A leucine on a helix of bacterial glycerophosphoryl diester phosphodiesterase, the target, lay where the second and third helices of an 87-residue minibinder met its surface. Other hydrophobic side chains surrounded it, with a histidine and an arginine to one side.

Target: MEFIAHRVNTIEELVKTPSHYGLEIDLRDYAGRLIVQHDPFVDGVDFEEYLKHYNHKTLILNIKSERIEHKVLELVRKYNVTDYFFLDSSFPMIYLLSNLGEKKIALRYSEFEGLDTILNMQGKVEWVWVDCFTKLPITSETYKMMKEAGFKLCLVSPELQGKPELINEYREFLLNEKITFDAICTKLYNIDRWK

Starting binder: SEFRELKRKIARMLREFAEERGLKEAIKNIDLIMSMAENAEFLEHDLKLFEIYLLNEKGKSEEDKEEFRRLHRRVMEMIKEYAERNN

That leucine was target L100, and the polar pair were target H70 and R67. Each round mutated the best binder so far, called the reference, and was compared with it. All structures and outcomes were computed rather than measured, so real binding may differ.

## Round 1

The mutations were H to Q at position 45 and Y to K at position 53, both on the binder's third helix. H45 had touched target R67, I68, H70 and M93 and hydrogen-bonded to the nearby backbone. Y53 had lain against target L73, L100 and E102, hydrogen-bonding to the last.

The pair was computed to be favorable and became the reference. The binder shifted, placing Q45 against target H70 and K53 against target N99 and L100. Binder E41 gained a salt bridge to target K71, and binder I33 moved from target L96 to L100. The new placement may have outweighed the lost contacts.

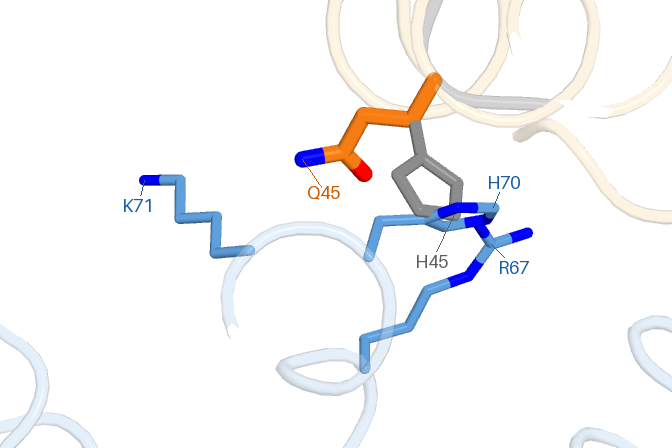
H to Q at position 45, with the old binder overlaid on the new pose, the old side chain gray, the new one orange and target R67, H70 and K71 blue. Each close-up shows one of several predicted models, with close polar atoms joined by dashes; the discussion ignores those that don't recur across predictions.

## Round 2

Next came I to V at position 33, Q to I at position 45 and K to R at position 53. On the target, I33 had touched L100, Q45 had met H70, and K53 had rested on N99 and L100.

The variant scored far below the reference. It could not be placed reliably, so no contacts explained the drop.

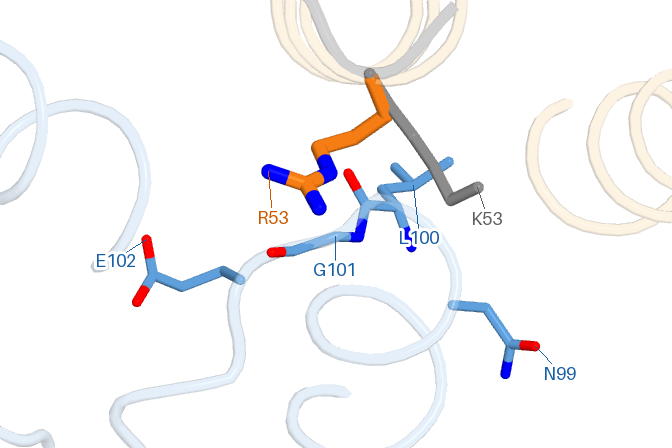
K to R at position 53, overlaid on the reference pose near target N99 and L100.

## Round 3

This round combined F to H at position 42, Q to F at position 45 and K to I at position 60. F42 had leaned on target R67 and Q45 on target H70, while K60, in a loop, had no lasting contact.

The design scored above the reference and replaced it, carrying all three mutations forward. H42 touched target R67 and H70, F45 spread across target H70, L73 and E74, and I60 stayed clear. Binder D46 traded a hydrogen bond with target H70 for contact with L100. The phenyl ring plausibly covered this target helix better than glutamine, though its contribution was not isolated.

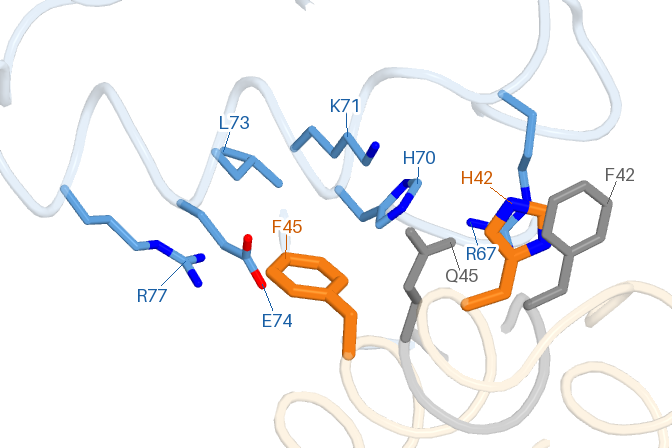
Q to F at position 45 and F to H at position 42, beside target R67, H70, L73 and E74.

## Round 4

F to M at position 50 was paired with K to F at position 53. Both old residues had touched target L100, and K53 also target N99.

The result was computed to be unfavorable. M50 kept its partner, and F53 reached target L73 and L100 through E102. The binder shifted, however, losing its salt bridge to target K71 and the contacts of I33 with target L100 and H42 with target H70. Those losses may have cost more than the ring supplied.

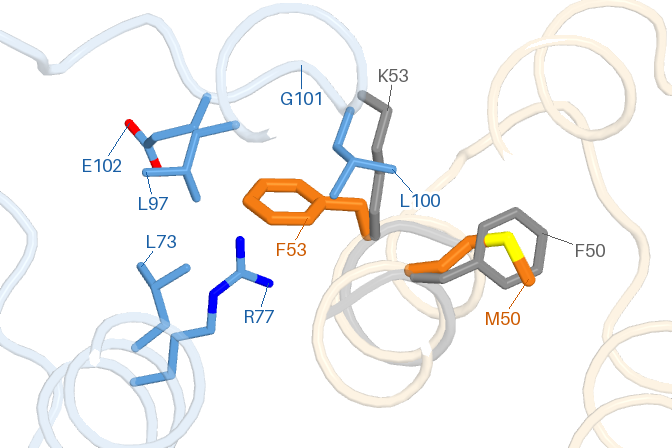
K to F at position 53 and F to M at position 50 near target L73, L100 and E102, with the old binder overlaid on the new pose.

## Round 5

L to A at position 49 accompanied K to F at position 53. L49 had rested on target L100, and K53 on target N99 and L100.

This combination scored far below the reference. A49 only grazed target H70 and L100, while F53 made the same contacts as in round 4, and a shift again broke the salt bridge to target K71. The steeper drop suggested that shortening L49 cost more than replacing F50 with methionine.

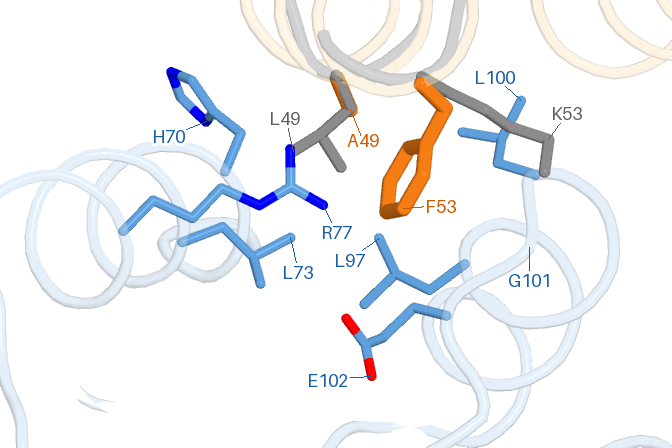
K to F at position 53 and L to A at position 49 near target H70, L73 and L100, with the old binder overlaid on the new pose.

## Round 6

The mutations were K to H at position 28, M to V at position 36 and A to W at position 37. K28 had no regular partner, M36 had covered target P92 and L96, and loop residue A37 had brushed target R67.

They were computed to be strongly unfavorable, and no dependable binding arrangement emerged. Valine may have been too short for the hydrophobic patch, or tryptophan too bulky for the loop.

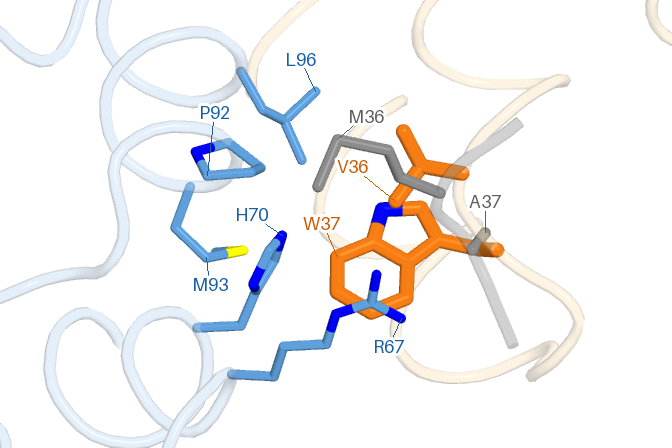
M to V at position 36 and A to W at position 37, with target R67, P92 and L96.

## Round 7

H to M at position 42 came with F to W at position 50. H42 had touched target R67 and H70, and F50 target L100.

The variant scored well below the reference. M42 met only target R67, and W50 stayed on target L100, but binder N29 lost its hydrogen bond to the backbone of target N99. The larger ring may have disturbed that neighbouring bond, although the missing H70 contact could also have mattered.

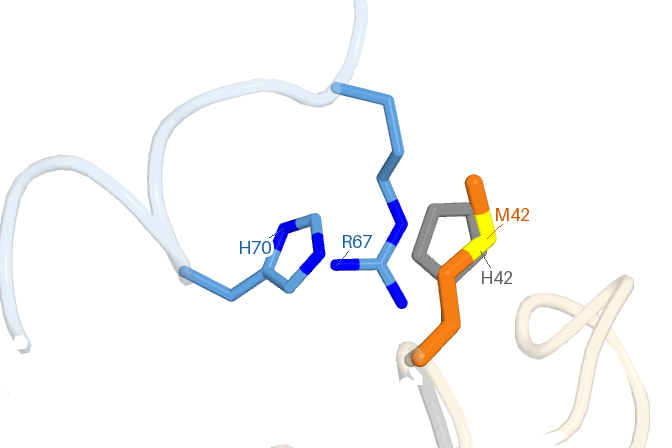
H to M at position 42, beside target R67 and H70.

## Round 8

This round tried A to Y at position 37, D to L at position 46 and L to W at position 49. A37 had skimmed target R67, D46 had formed a salt bridge with it, and both D46 and L49 had touched target L100.

The set was computed to be highly unfavorable, with the binder's placement left uncertain. Removing the arginine's charged partner while adding bulk was a possible cause.

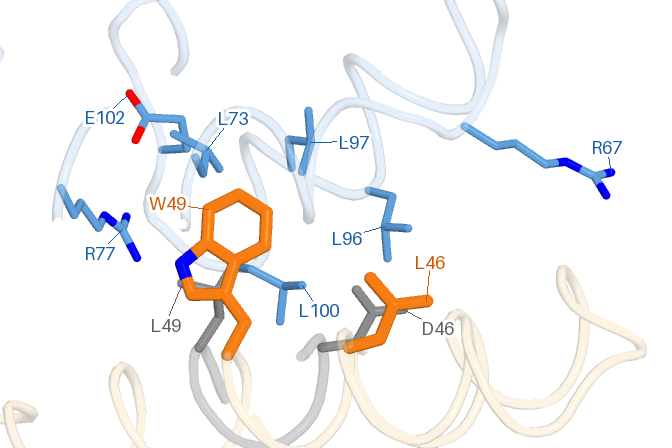
L to W at position 49 and D to L at position 46, with target R67, L73 and L100.

## Round 9

The third helix received F to N at position 45, L to W at position 49 and K to Y at position 53. On the target, F45 had covered H70, L73 and E74, L49 had met L100, and K53 had touched N99 and L100.

The design scored far below the reference. N45 kept only target H70. W49 turned toward target H70, L73, E74 and R77, and Y53 hydrogen-bonded to target E102. These gains apparently did not repay the loss of the phenyl ring and the departure of positions 46 and 49 from target L100.

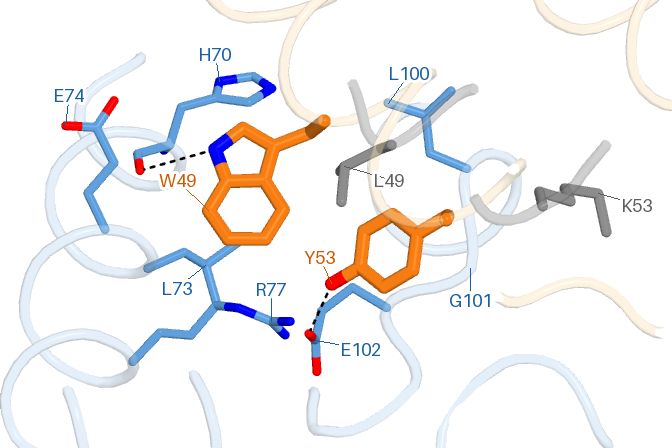
L to W at position 49 and K to Y at position 53, with target H70, R77, L100 and E102.

## Round 10

K to I at position 28 joined F to Y at position 50 and K to V at position 53. K28 had made no lasting contact, F50 had touched target L100, and K53 target N99 and L100.

Together they scored below the reference. I28 grazed target Y95, while Y50 and V53 both met target L100. Binder N29 lost its hold on target N99 and L100, which may explain the decline.

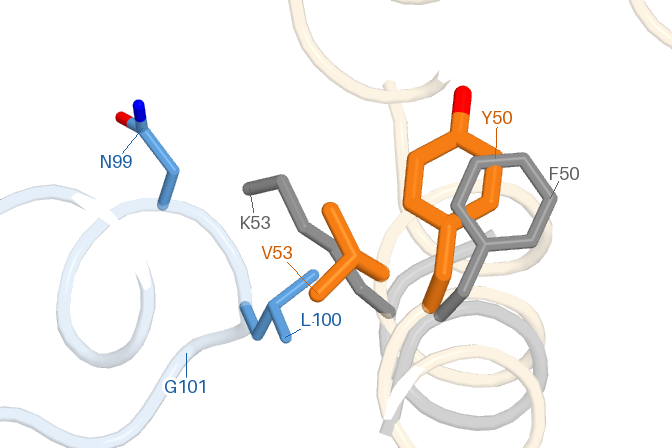
K to V at position 53 and F to Y at position 50, beside target N99, L100 and G101.

## Round 11

The mutations were E to D at position 41 and H to S at position 42. E41 had paired with target K71, and H42 had lain against target R67 and H70.

The pair was computed to be strongly unfavorable. D41 kept the salt bridge, and S42 touched only target H70. Shorter side chains may have fitted this polar edge less snugly, but the small change in contacts hardly explained so large a drop.

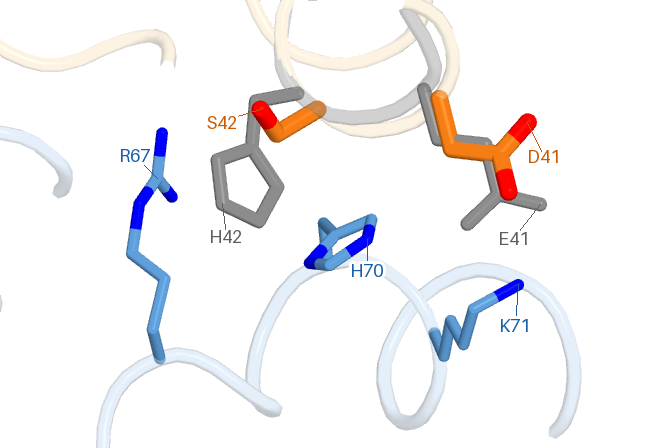
H to S at position 42 and E to D at position 41, with target R67, H70 and K71.

## Round 12

N to Y at position 29, A to W at position 37 and F to L at position 45 were made together. N29 had hydrogen-bonded to the backbone of target N99 and touched L100. A37 had brushed target R67, and F45 had covered target H70, L73 and E74.

The variant scored far below the reference and had no trustworthy placement. As in rounds 6 and 8, a large ring at position 37 was a suspect, though it was never tested alone.

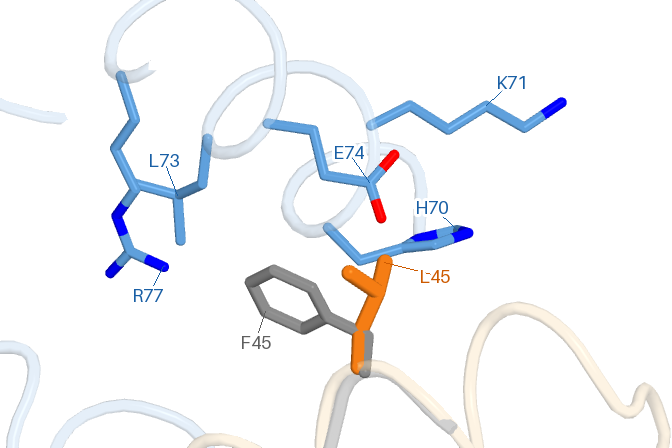
F to L at position 45, overlaid on the reference pose near target H70, L73 and E74.

## Round 13

Two charges were reversed, by E to K at position 41 and E to K at position 57. E41 had formed the salt bridge to target K71, whereas loop residue E57 had no regular partner.

The change was computed to be highly unfavorable. Neither lysine held a target contact, and binder H42, F45 and D46 parted from target H70, L73 and L100, respectively. Repulsion from target K71 plausibly loosened the third helix's fit.

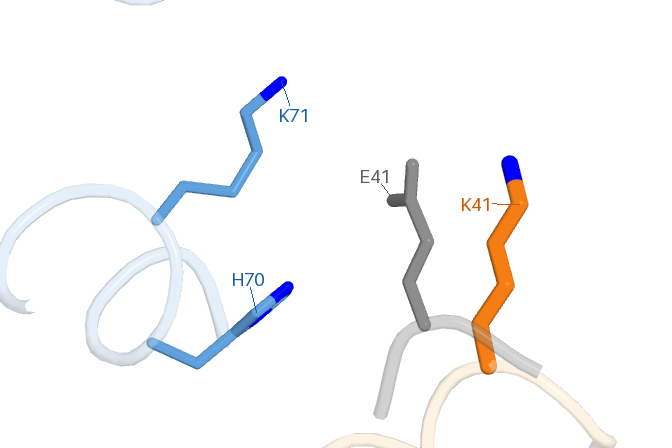
E to K at position 41, near target H70 and K71.

## Round 14

This round combined F to E at position 45, K to Y at position 53 and R to K at position 73. F45 had covered target H70, L73 and E74, and K53 target N99 and L100. Binder R73, on the fourth helix, had no lasting contact.

The design scored below the reference. In a shifted pose, E45 touched target H70 and formed a salt bridge with R67, while Y53 hydrogen-bonded to target E102. The new polar links seemingly did not replace the ring's packing.

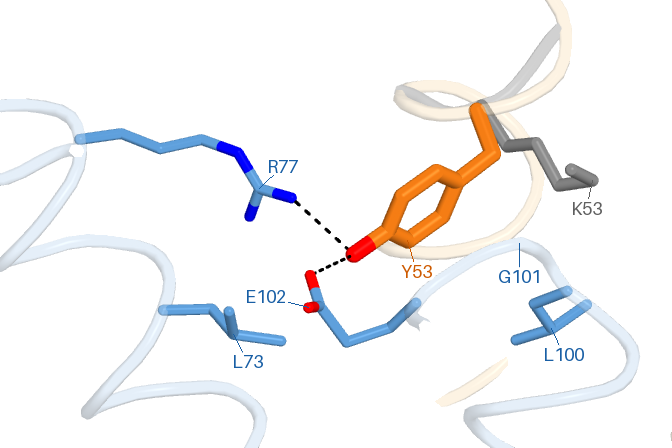
K to Y at position 53 near target L100, G101 and E102, with the old binder overlaid on the new pose.

## Round 15

N to T at position 29 was paired with H to D at position 42. N29 had engaged target N99 and L100, and H42 target R67 and H70.

These mutations were computed to be strongly unfavorable. T29 lost the backbone hydrogen bond and scarcely reached the target. D42 gained a salt bridge to target R67 but left H70. Threonine was probably too short to stand in for asparagine, though either mutation could have been responsible.

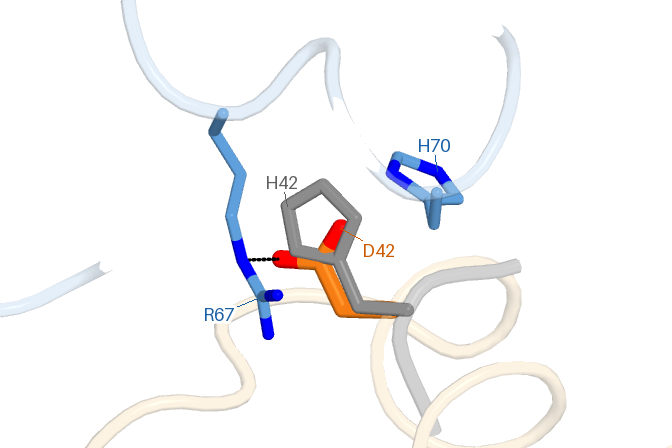
H to D at position 42, beside target R67 and H70.

## Round 16

The mutations were K to Y at position 53, L to E at position 55 and E to K at position 57. Only K53 had consistently touched the target, at N99 and L100.

The variant scored far below the reference. Y53 met only target L100, which binder D46 no longer touched. The contacts explained little, and a charge at position 55 may instead have unsettled the binder's own fold.

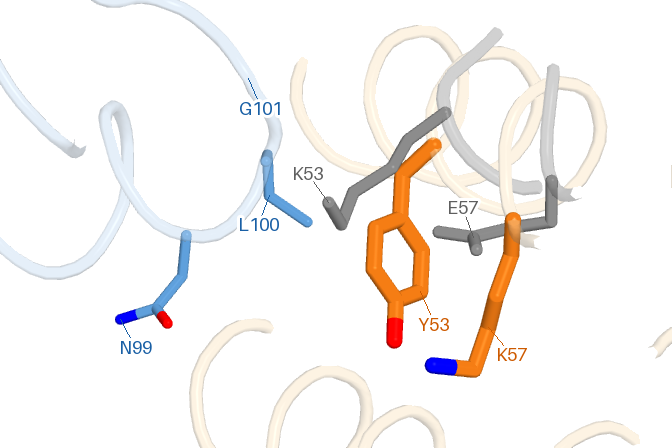
K to Y at position 53 and E to K at position 57, with target N99, L100 and G101.

## Round 17

L to F at position 32 came with F to N at position 45. L32 had nestled against target Y95, L96 and N99, and F45 against target H70, L73 and E74.

The pair was computed to be highly unfavorable. F32 lost target N99, and binder M36 lost target L96. N45 retained only target H70, adding a hydrogen bond from its own backbone. Hydrophobic packing probably suffered on both binder helices.

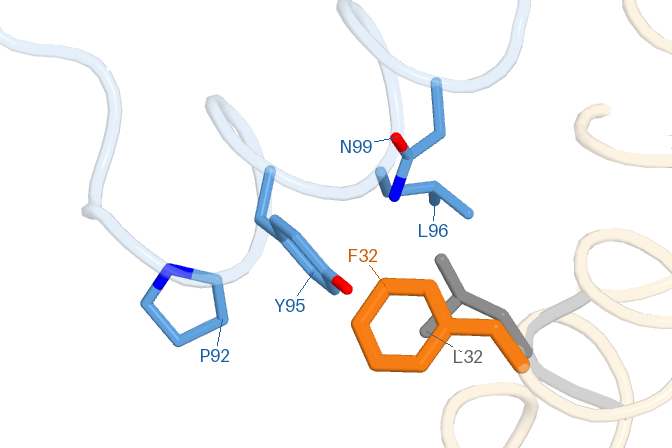
L to F at position 32, with target P92, Y95, L96 and N99.

## What the predictions favored

The best design came from round 3 and scored above the start. It carried F to H at position 42, H to F at position 45, Y to K at position 53 and K to I at position 60.

Final binder: SEFRELKRKIARMLREFAEERGLKEAIKNIDLIMSMAENAEHLEFDLKLFEIKLLNEKGISEEDKEEFRRLHRRVMEMIKEYAERNN

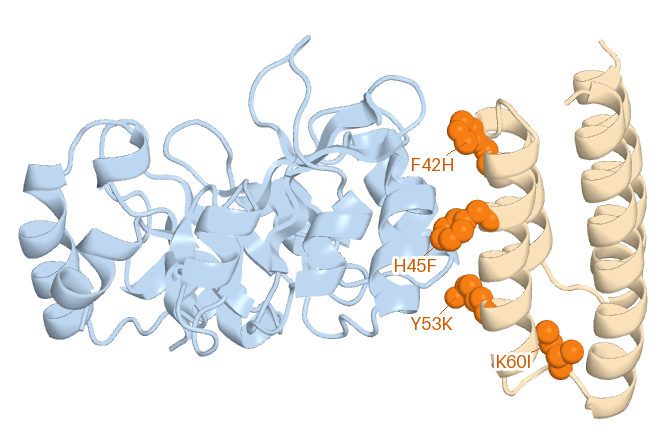
The final complex, with the target pale blue, the binder pale orange and side chains that differ from the start as orange spheres.

Because mutations always came in groups, preferences at single positions remained inferences. The predictions favored surrounding target L100 with hydrophobic binder residues I33, L49 and F50, flanked by K53 and by N29, whose amide reached the target backbone at N99. Aliphatic side chains, binder L32 and M36, covered the patch formed by target P92, Y95 and L96.

Across the site, they favored a phenyl ring at binder position 45 over target H70, L73 and E74, and a histidine at 42 spanning target R67 and H70. Acidic binder residues matched the positive charges, E41 with target K71 and D46 with target R67.

They disfavored designs with large rings at binder position 37, a positive charge at 41, smaller or polar replacements for F45, or alanine or tryptophan at 49. Variants that gained contacts near target E102 while giving up established ones scored below the design that kept both helices seated around target L100.